# Nanobody swaps against a bacterial growth inhibitor

Target, a bacterial growth inhibitor: MTKYKFGDIVLVIFPQTDGGLKKRPAMAVLDIGDDDIVLAPITTTPRKGKGDYKIKDWQMGGLLNESWLRLAKVTCIEKVDIEYSLGHISSFDKIKIVSIWKRLF

Starting nanobody, numbered sequentially along the chain: QVQLVESGGGSVQAGGSLRLSCAASGNVSSIIAMGWFRQGPGKEREGVASIIIRSGKTYYTDSVKGRFTISQDNAKNTIYLQMNSLKPEDTAMYFCAGIVAGRLYYYDGDDNDYWGRGTQVTVSS

Predicted starting complex, target first:
Amino acid sequence: MTKYKFGDIVLVIFPQTDGGLKKRPAMAVLDIGDDDIVLAPITTTPRKGKGDYKIKDWQMGGLLNESWLRLAKVTCIEKVDIEYSLGHISSFDKIKIVSIWKRLF
Amino acid sequence: QVQLVESGGGSVQAGGSLRLSCAASGNVSSIIAMGWFRQGPGKEREGVASIIIRSGKTYYTDSVKGRFTISQDNAKNTIYLQMNSLKPEDTAMYFCAGIVAGRLYYYDGDDNDYWGRGTQVTVSS
């Protein structure tokens, strides 16, 4: 299985609570090398909550529009459900994201 | 292009069973997930069950767990919905939907790329 790095942006099929599926971008948070991965979802809906971050360099990450990373909404997904690798966060965004992540604890 | 055609709808007494089919045609190799949705009279369309084609993983809305089973026959490019212990509340138009491979994704909206026309299921008491 591919080992993803912190900050890799992927396109993932997410199950919904209503029994549906959604294809959404997400950022890799933790991959220890097994068949699972911890991802933080990415949305185009503006968010100002705790752990939310407006990605500055979204084009570098392979995203199609302005996007918000939701660090407080991480979930564990099987790697087989990753459809496509979109890109990686910029160094600027990484510094901001790590700072926000540290403040959540 | 992908076309989805549902079949197997009909009328049944409460407690009965039906099996819905959804046959995919066209560029079927691009399909990565399929699912069933339903819309009852005067209600919003809701998800019912979904399947990831490659992994075979299935997902269900709470109200159908234990009663409905989604399955696939990849040789026929078809998914099924086995509906057991049917209740009048299951009365709805049932739609098949599919998600295809590629970088195209939907922000916060519906993500199914293709929809069938639906098949009616009516459960009488």
């Amino acid at each position: 299985m591919t080992k993803y790095k912190f900050g890799d942006i992927v396109l993932v099929i997410f199950p919904q609570t209503d029994g549906g599926l959604k294809k959404r971008p997400a950022m890799a948070v933790l991959d220890i090398g097994d068949d699972d991965i911890v991802l933080a979802p990415i949305t185009t809906t503006p968010r100002k909550g705790k752990g939310d971050y407006k990605i500055k360099d979204w084009q570098m990450g392979g995203l199609l529009n302005e996007s918000w990373l939701r660090l407080a909404k991480v979930t564990c997904i099987e790697k087989v459900d990753i459809e496509y690798s979109l890109g990686h966060i910029s160094s600027f965004d990484k510094i901001k994201i790590v700072s926000i992540w540290k403040r959540l604890f | 292009q992908v076309q989805l055609v549902e079949s197997g709808g009909g009328s049944v007494q409460a407690g009965g069973s039906l099996r819905l089919s959804c046959a995919a045609s066209g560029n079927v190799s691009s399909i990565i997930a399929m699912g069933w949705f339903r819309q009852g009279p005067g209600k919003e369309r809701e998800g019912v069950a979904s399947i990831i084609i490659r992994s075979g993983k299935t997902y269900y809305t709470d109200s159908v767990k234990g009663r409905f089973t989604i399955s696939q026959d990849n040789a026929k490019n078809t998914i099924y919905l086995q509906m057991n212990s049917l209740k009048p509340e299951d009365t709805a138009m049932y739609f098949c939907a599919g998600i295809v491979a590629g970088r195209l994704y939907y922000y916060d909206g519906d993500d199914n790329d293709y929809w069938g026309r639906g098949t009616q299921v009516t459960v009488s008491s």

All structures and effects described here are computed, and none has experimental confirmation.

## Arginine in place of Ser50

Should arginine replace Ser50 in CDR2, the target is predicted to be held more weakly than by the template (the best design so far, here the starting one). The serine hydrogen-bonds to the backbone of target Gly19 and rests against target Leu21. The mutant yields no reliable pose, so its contacts cannot be read, but a long, charged side chain may simply not fit. Ser50 stays.

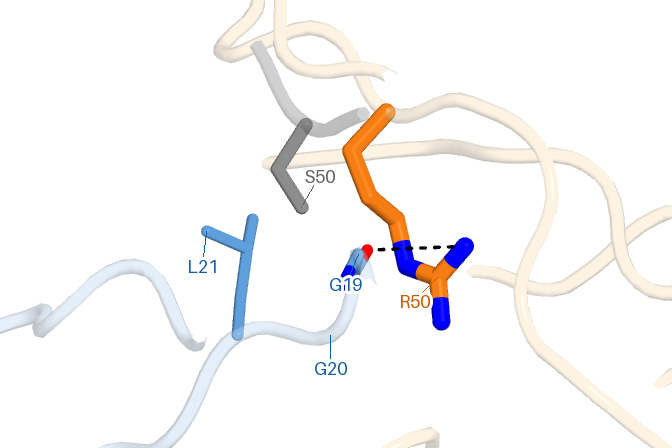
Arginine in place of Ser50 near target Gly19, Gly20 and Leu21, with the old side chain gray, the new one orange and target residues blue. Dashes in these pictures mark polar contacts in a single prediction; the text follows the consensus of the predictions, so the two can differ.

## Arginine in place of Leu104

Arginine in place of Leu104, in CDR3, is predicted to make the nanobody bind better. Both residues use their backbone to hydrogen-bond with target Lys23. Elsewhere, binder Gly102 gains a backbone bond to that lysine, while binder Asp113 loses its salt bridge to it. The benefit may come from how the loop settles, since the new side chain adds no contact. This mutant becomes the template.

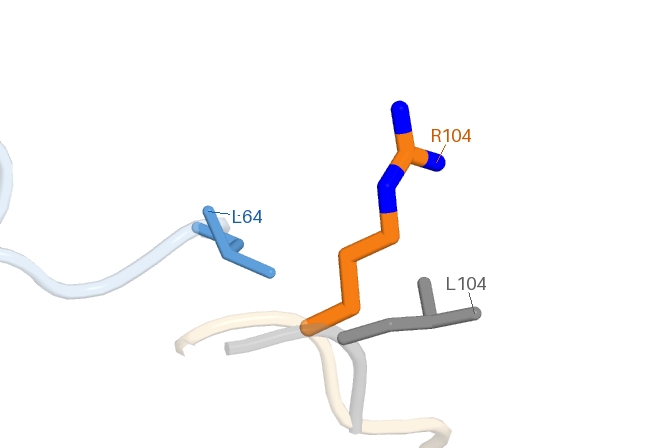
Arginine in place of Leu104, beside target Leu64.

## Asparagine in place of Arg104, lysine in place of Tyr106

With asparagine in place of Arg104 and lysine in place of Tyr106, the predicted verdict is an equivalent binder. Both CDR3 positions keep their backbone hydrogen bonds, 104 to target Lys23 and 106 to target Arg24. Such bonds can survive a change of side chain, which may explain the tolerance. Neither swap is kept.

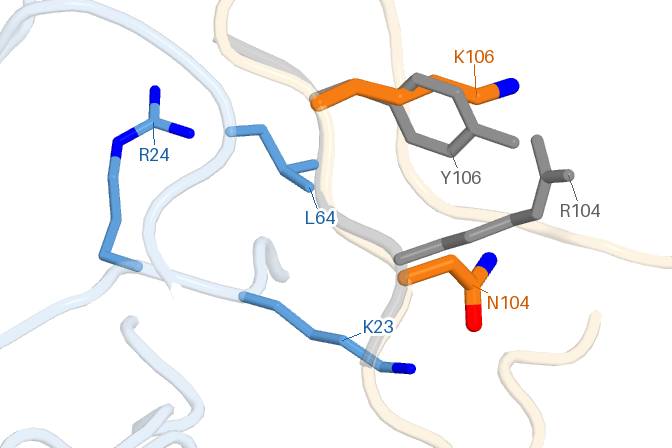
Asparagine at 104 and lysine at 106, with target Lys23, Arg24 and Leu64.

## Glycine in place of Arg104

The modeled complex suggests that glycine in place of Arg104 loosens binding. The backbone bond to target Lys23 survives, and binder Tyr107 gains contact with target Leu64. However, binder Gly102 loses its bond to Lys23, and binder Arg103 leaves target Tyr84. Glycine plausibly makes this stretch too flexible, so the template keeps arginine.

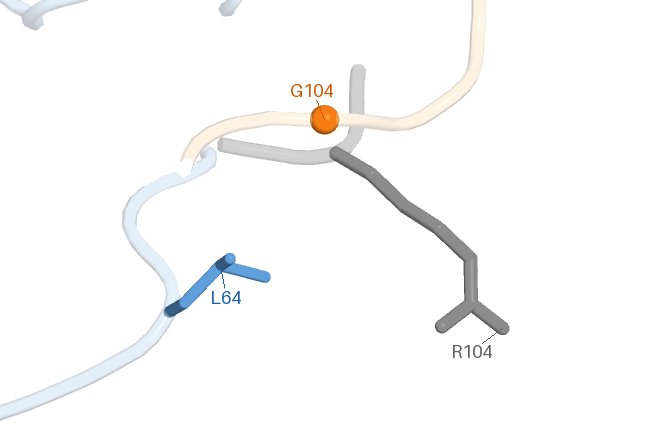
Glycine in place of Arg104, beside target Leu64.

## Alanine in place of Val100

With alanine in place of Val100, the predicted interface is likely as good as the template's. Either residue engages target Lys23 through a backbone hydrogen bond, so trimming this CDR3 side chain removes no contact. Valine stays.

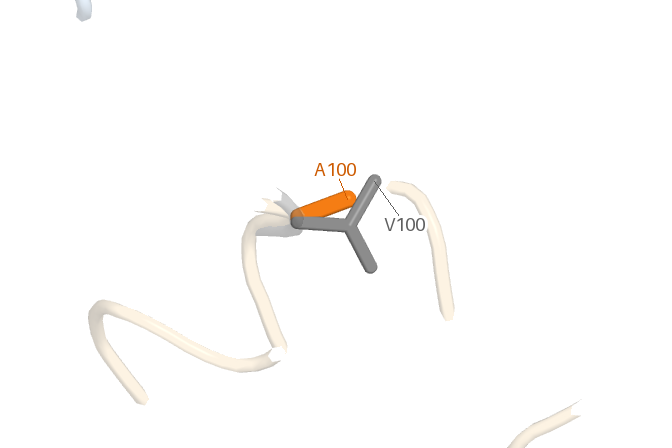
Alanine in place of Val100, with no target residue close enough to draw.

## Aspartate in place of Tyr107

Should aspartate replace Tyr107, the target is expected to be held about as tightly. This CDR3 tyrosine lies against target Thr43, Thr44 and Asn65 and makes a backbone bond to target Arg24. Aspartate retains only the Thr44 contact, while binder Ser50 picks up target Gly20. The ring apparently contributes less than its contacts suggest. The template is unchanged.

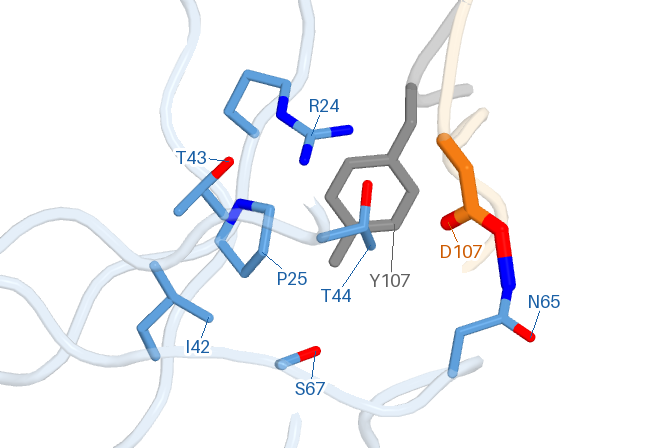
Aspartate in place of Tyr107, among target residues including Arg24, Thr43, Thr44 and Asn65.

## Threonine in place of Tyr107

Threonine in place of Tyr107 makes no real difference to predicted binding. It gives up the contacts with target Arg24 and Thr43, still touches Thr44, and hydrogen-bonds to Asn65. A small hydroxyl side chain seems to suit this polar patch as well as the ring does. Tyrosine stays.

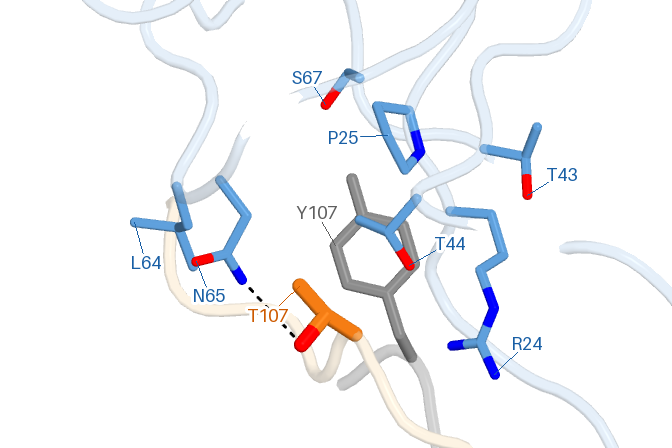
Threonine in place of Tyr107, among target residues including Arg24, Thr43, Thr44 and Asn65.

## Serine in place of Asp111

For serine in place of Asp111, the computed verdict is an equivalent binder. In this template the CDR3 aspartate only leans on target Lys22. Serine keeps that contact, touches target Lys23 and hydrogen-bonds to its backbone, while binder Tyr105 reaches target Leu63. Negative charge seems dispensable here despite the nearby lysines. The swap is not kept.

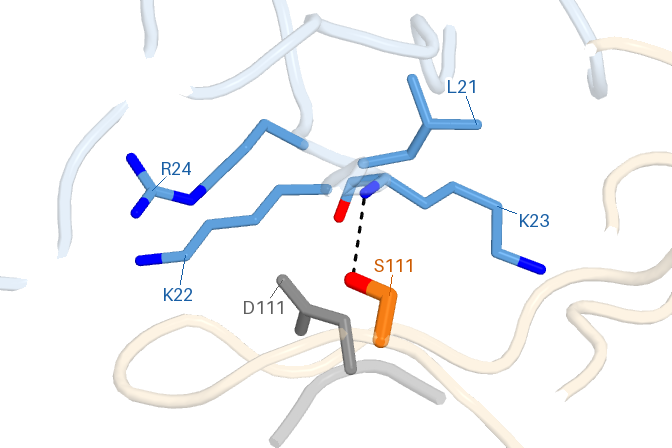
Serine in place of Asp111, with target Leu21, Lys22, Lys23 and Arg24.

## Proline in place of Arg103

The modeled complex suggests that proline in place of Arg103 tightens binding. Both residues sit against target Tyr84, so the contacts alone do not explain the gain. Proline restricts the backbone and may hold CDR3 in its bound shape, and its nonpolar ring is a natural partner for an aromatic one. This mutant becomes the template.

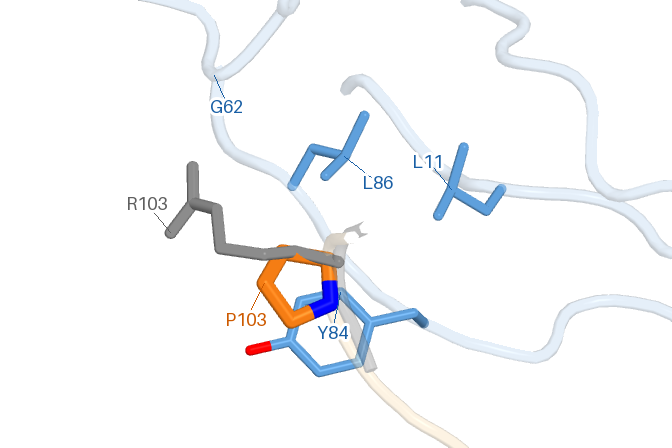
Proline in place of Arg103, near target Leu11, Gly62, Tyr84 and Leu86.

## Isoleucine in place of Gly109

With isoleucine in place of Gly109, the predicted interface is likely worse than the template's. The glycine makes a backbone bond to target Lys22, whereas isoleucine finds no lasting contact. Binder Tyr106 also loses its backbone bond to Lys22, and binder Asp111 its bond to the backbone of target Lys23. A bulky, branched residue probably distorts this part of CDR3. Glycine stays.

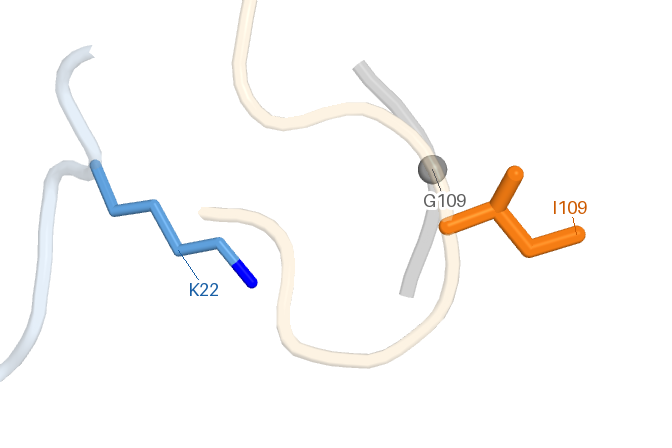
Isoleucine in place of Gly109, beside target Lys22.

## Methionine in place of Ile99, aspartate in place of Tyr107

Should methionine replace Ile99 and aspartate replace Tyr107, the target is predicted to be held equally tightly. Methionine keeps this CDR3 position against target Leu21 and Lys23 and extends to Ile13. Aspartate gives up target Arg24 and Thr43, but stays against Thr44 and hydrogen-bonds to it and Asn65. Binder Gly102 loses its bond to Lys23. Gains and losses may balance, and neither swap is kept.

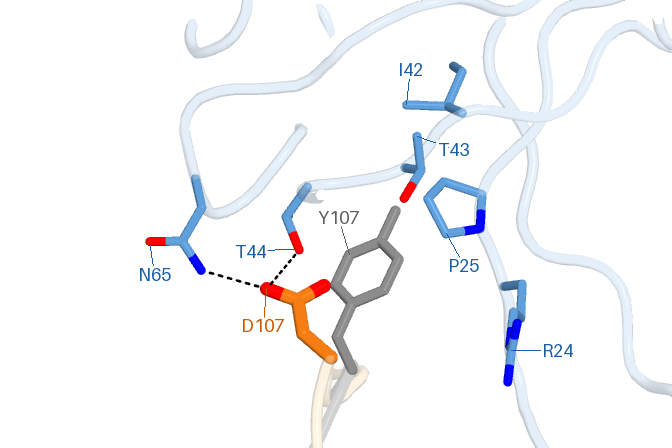
The aspartate in place of Tyr107, among target residues including Arg24, Thr43, Thr44 and Asn65.

## Histidine in place of Tyr106

Histidine in place of Tyr106 leaves predicted binding much the same. The backbone bonds to target Lys22 and Arg24 both persist, consistent with a position that works mainly through its main chain. The template keeps tyrosine.

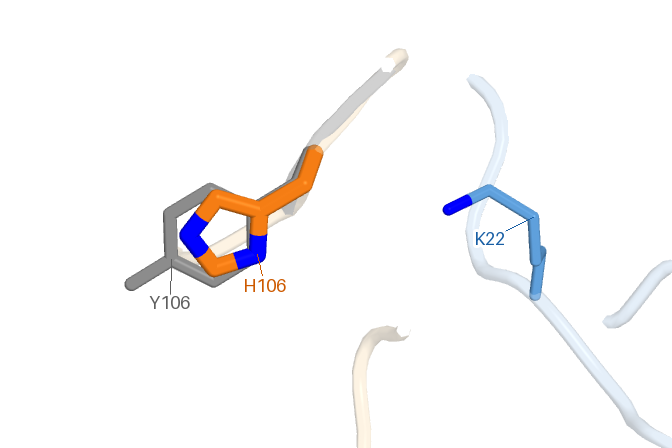
Histidine in place of Tyr106, beside target Lys22.

## Threonine in place of Gly102

For threonine in place of Gly102, the predicted verdict is an impaired binder. The CDR3 glycine's backbone bond to target Lys23 gives way to glancing contact with target Leu11, Lys23 and Tyr84. The mutant with methionine at 99 loses that bond without a net penalty, so crowding or backbone strain probably contributes here. Glycine stays.

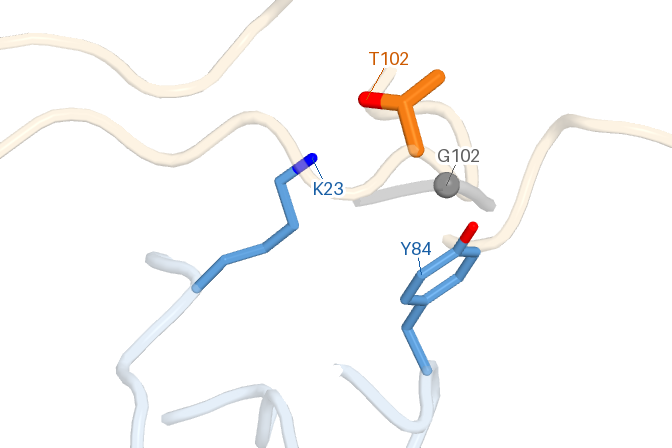
Threonine in place of Gly102, with target Lys23 and Tyr84.

## Aspartate in place of Tyr107, with Pro103 present

The modeled complex suggests that aspartate in place of Tyr107 does not change binding on this template. The contacts with target Arg24 and Thr43 go, leaving only Thr44. Since this swap is neutral alone, the earlier methionine at 99 is probably near neutral too. Tyrosine stays.

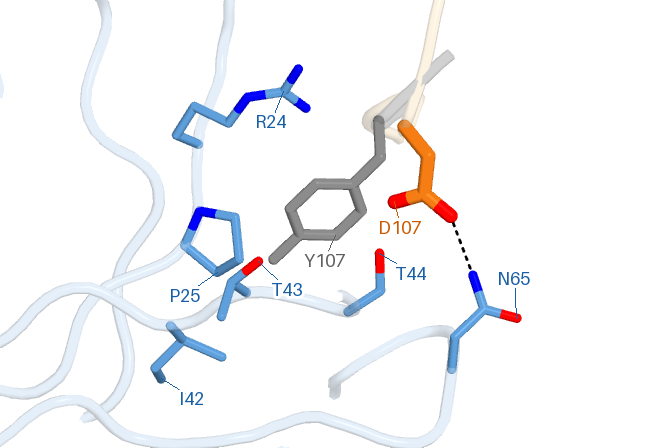
Aspartate in place of Tyr107, with target residues including Arg24, Thr43, Thr44 and Asn65.

## Serine in place of Ala101, lysine in place of Tyr106

With serine in place of Ala101 and lysine in place of Tyr106, the predicted interface is likely better than the template's. The alanine has no stable contact, whereas serine hydrogen-bonds to target Glu83. Lysine keeps the backbone bond to target Arg24 but loses the one to Lys22. A hydroxyl meeting a carboxylate is a plausible source of the gain, but neither CDR3 swap is tested alone, so the credit belongs to the pair. Both enter the template.

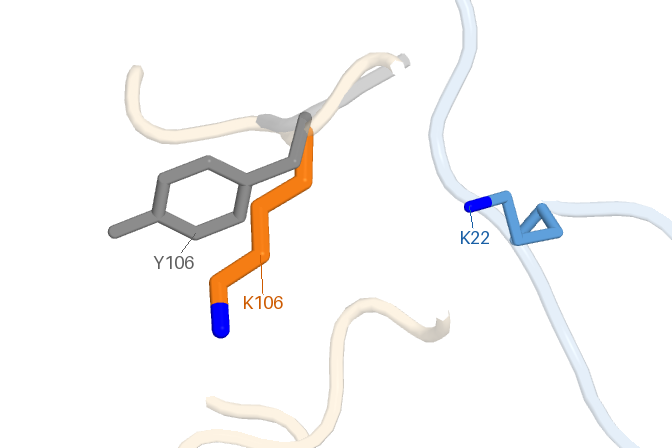
The lysine in place of Tyr106, beside target Lys22.

## Aspartate in place of Tyr107, with Ser101 and Lys106 present

Should aspartate replace Tyr107 here, the target is expected to be held just as tightly. The tyrosine touches target Thr44 and Asn65, bonds to the Asn65 backbone, and makes a backbone bond to target Arg24. Aspartate loses Arg24 but keeps Thr44 and hydrogen-bonds to Asn65, again suggesting that a small polar residue suffices. The template stands.

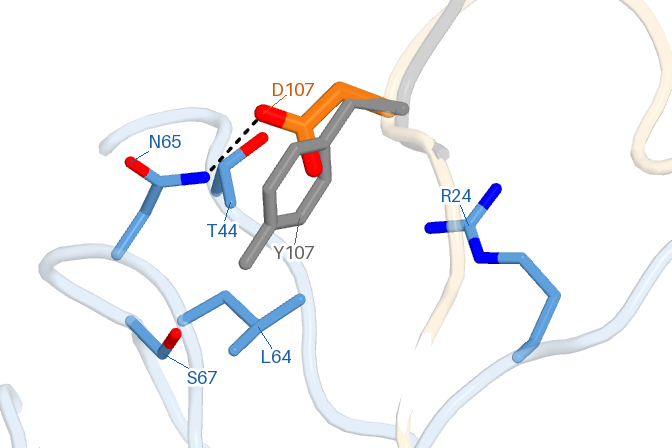
Aspartate in place of Tyr107, with target Arg24, Thr44, Leu64, Asn65 and Ser67.

## What this target wants from a binder

The best design carries Ser101, Pro103, Arg104 and Lys106. It is predicted to bind far better than the starting nanobody, with moderate confidence in the modeled interface.

Its sequence: QVQLVESGGGSVQAGGSLRLSCAASGNVSSIIAMGWFRQGPGKEREGVASIIIRSGKTYYTDSVKGRFTISQDNAKNTIYLQMNSLKPEDTAMYFCAGIVSGPRYKYDGDDNDYWGRGTQVTVSS

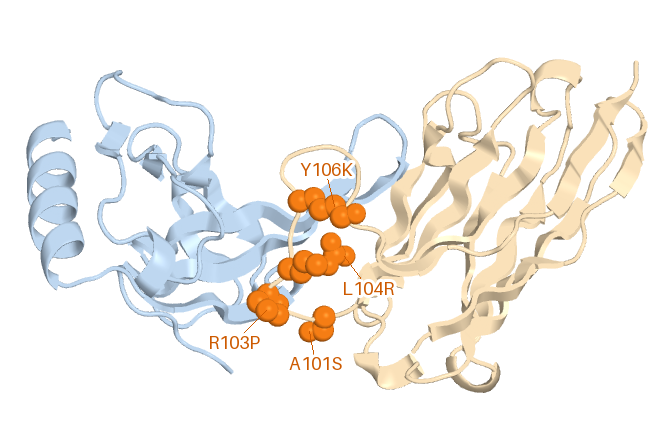
The whole final complex, with the target pale blue, the binder pale orange and the side chains that differ from the start as orange spheres.

The predictions favor a CDR3 whose backbone hydrogen-bonds to the target strand from Lys22 to Arg24, using binder positions 100, 102, 104, 106, 107 and 109. Loop shape appears to matter most. They favor glycine at 102 and 109, proline at 103 against target Tyr84, and arginine over leucine or glycine at 104. Serine at 101, bonded to target Glu83, is favored together with lysine at 106.

Nonpolar contacts flank these bonds. Binder Tyr105 lies against target Leu11, Lys23, Pro25 and Leu64, binder Ile32 against target Ile13, and binder Tyr59 and Ile99 against target Leu21. Binder Lys57 forms salt bridges with target Glu78 and Asp81, and binder Arg54 bonds to the backbone of target Val80. Of these binder positions only 99 is varied, so the needs of the others are inferred from contacts alone.

Positions 100, 107 and 111 accept the smaller side chains tried, with no predicted gain. The predictions argue against arginine in place of the small Ser50, branched residues at 102 or 109, and glycine at 104.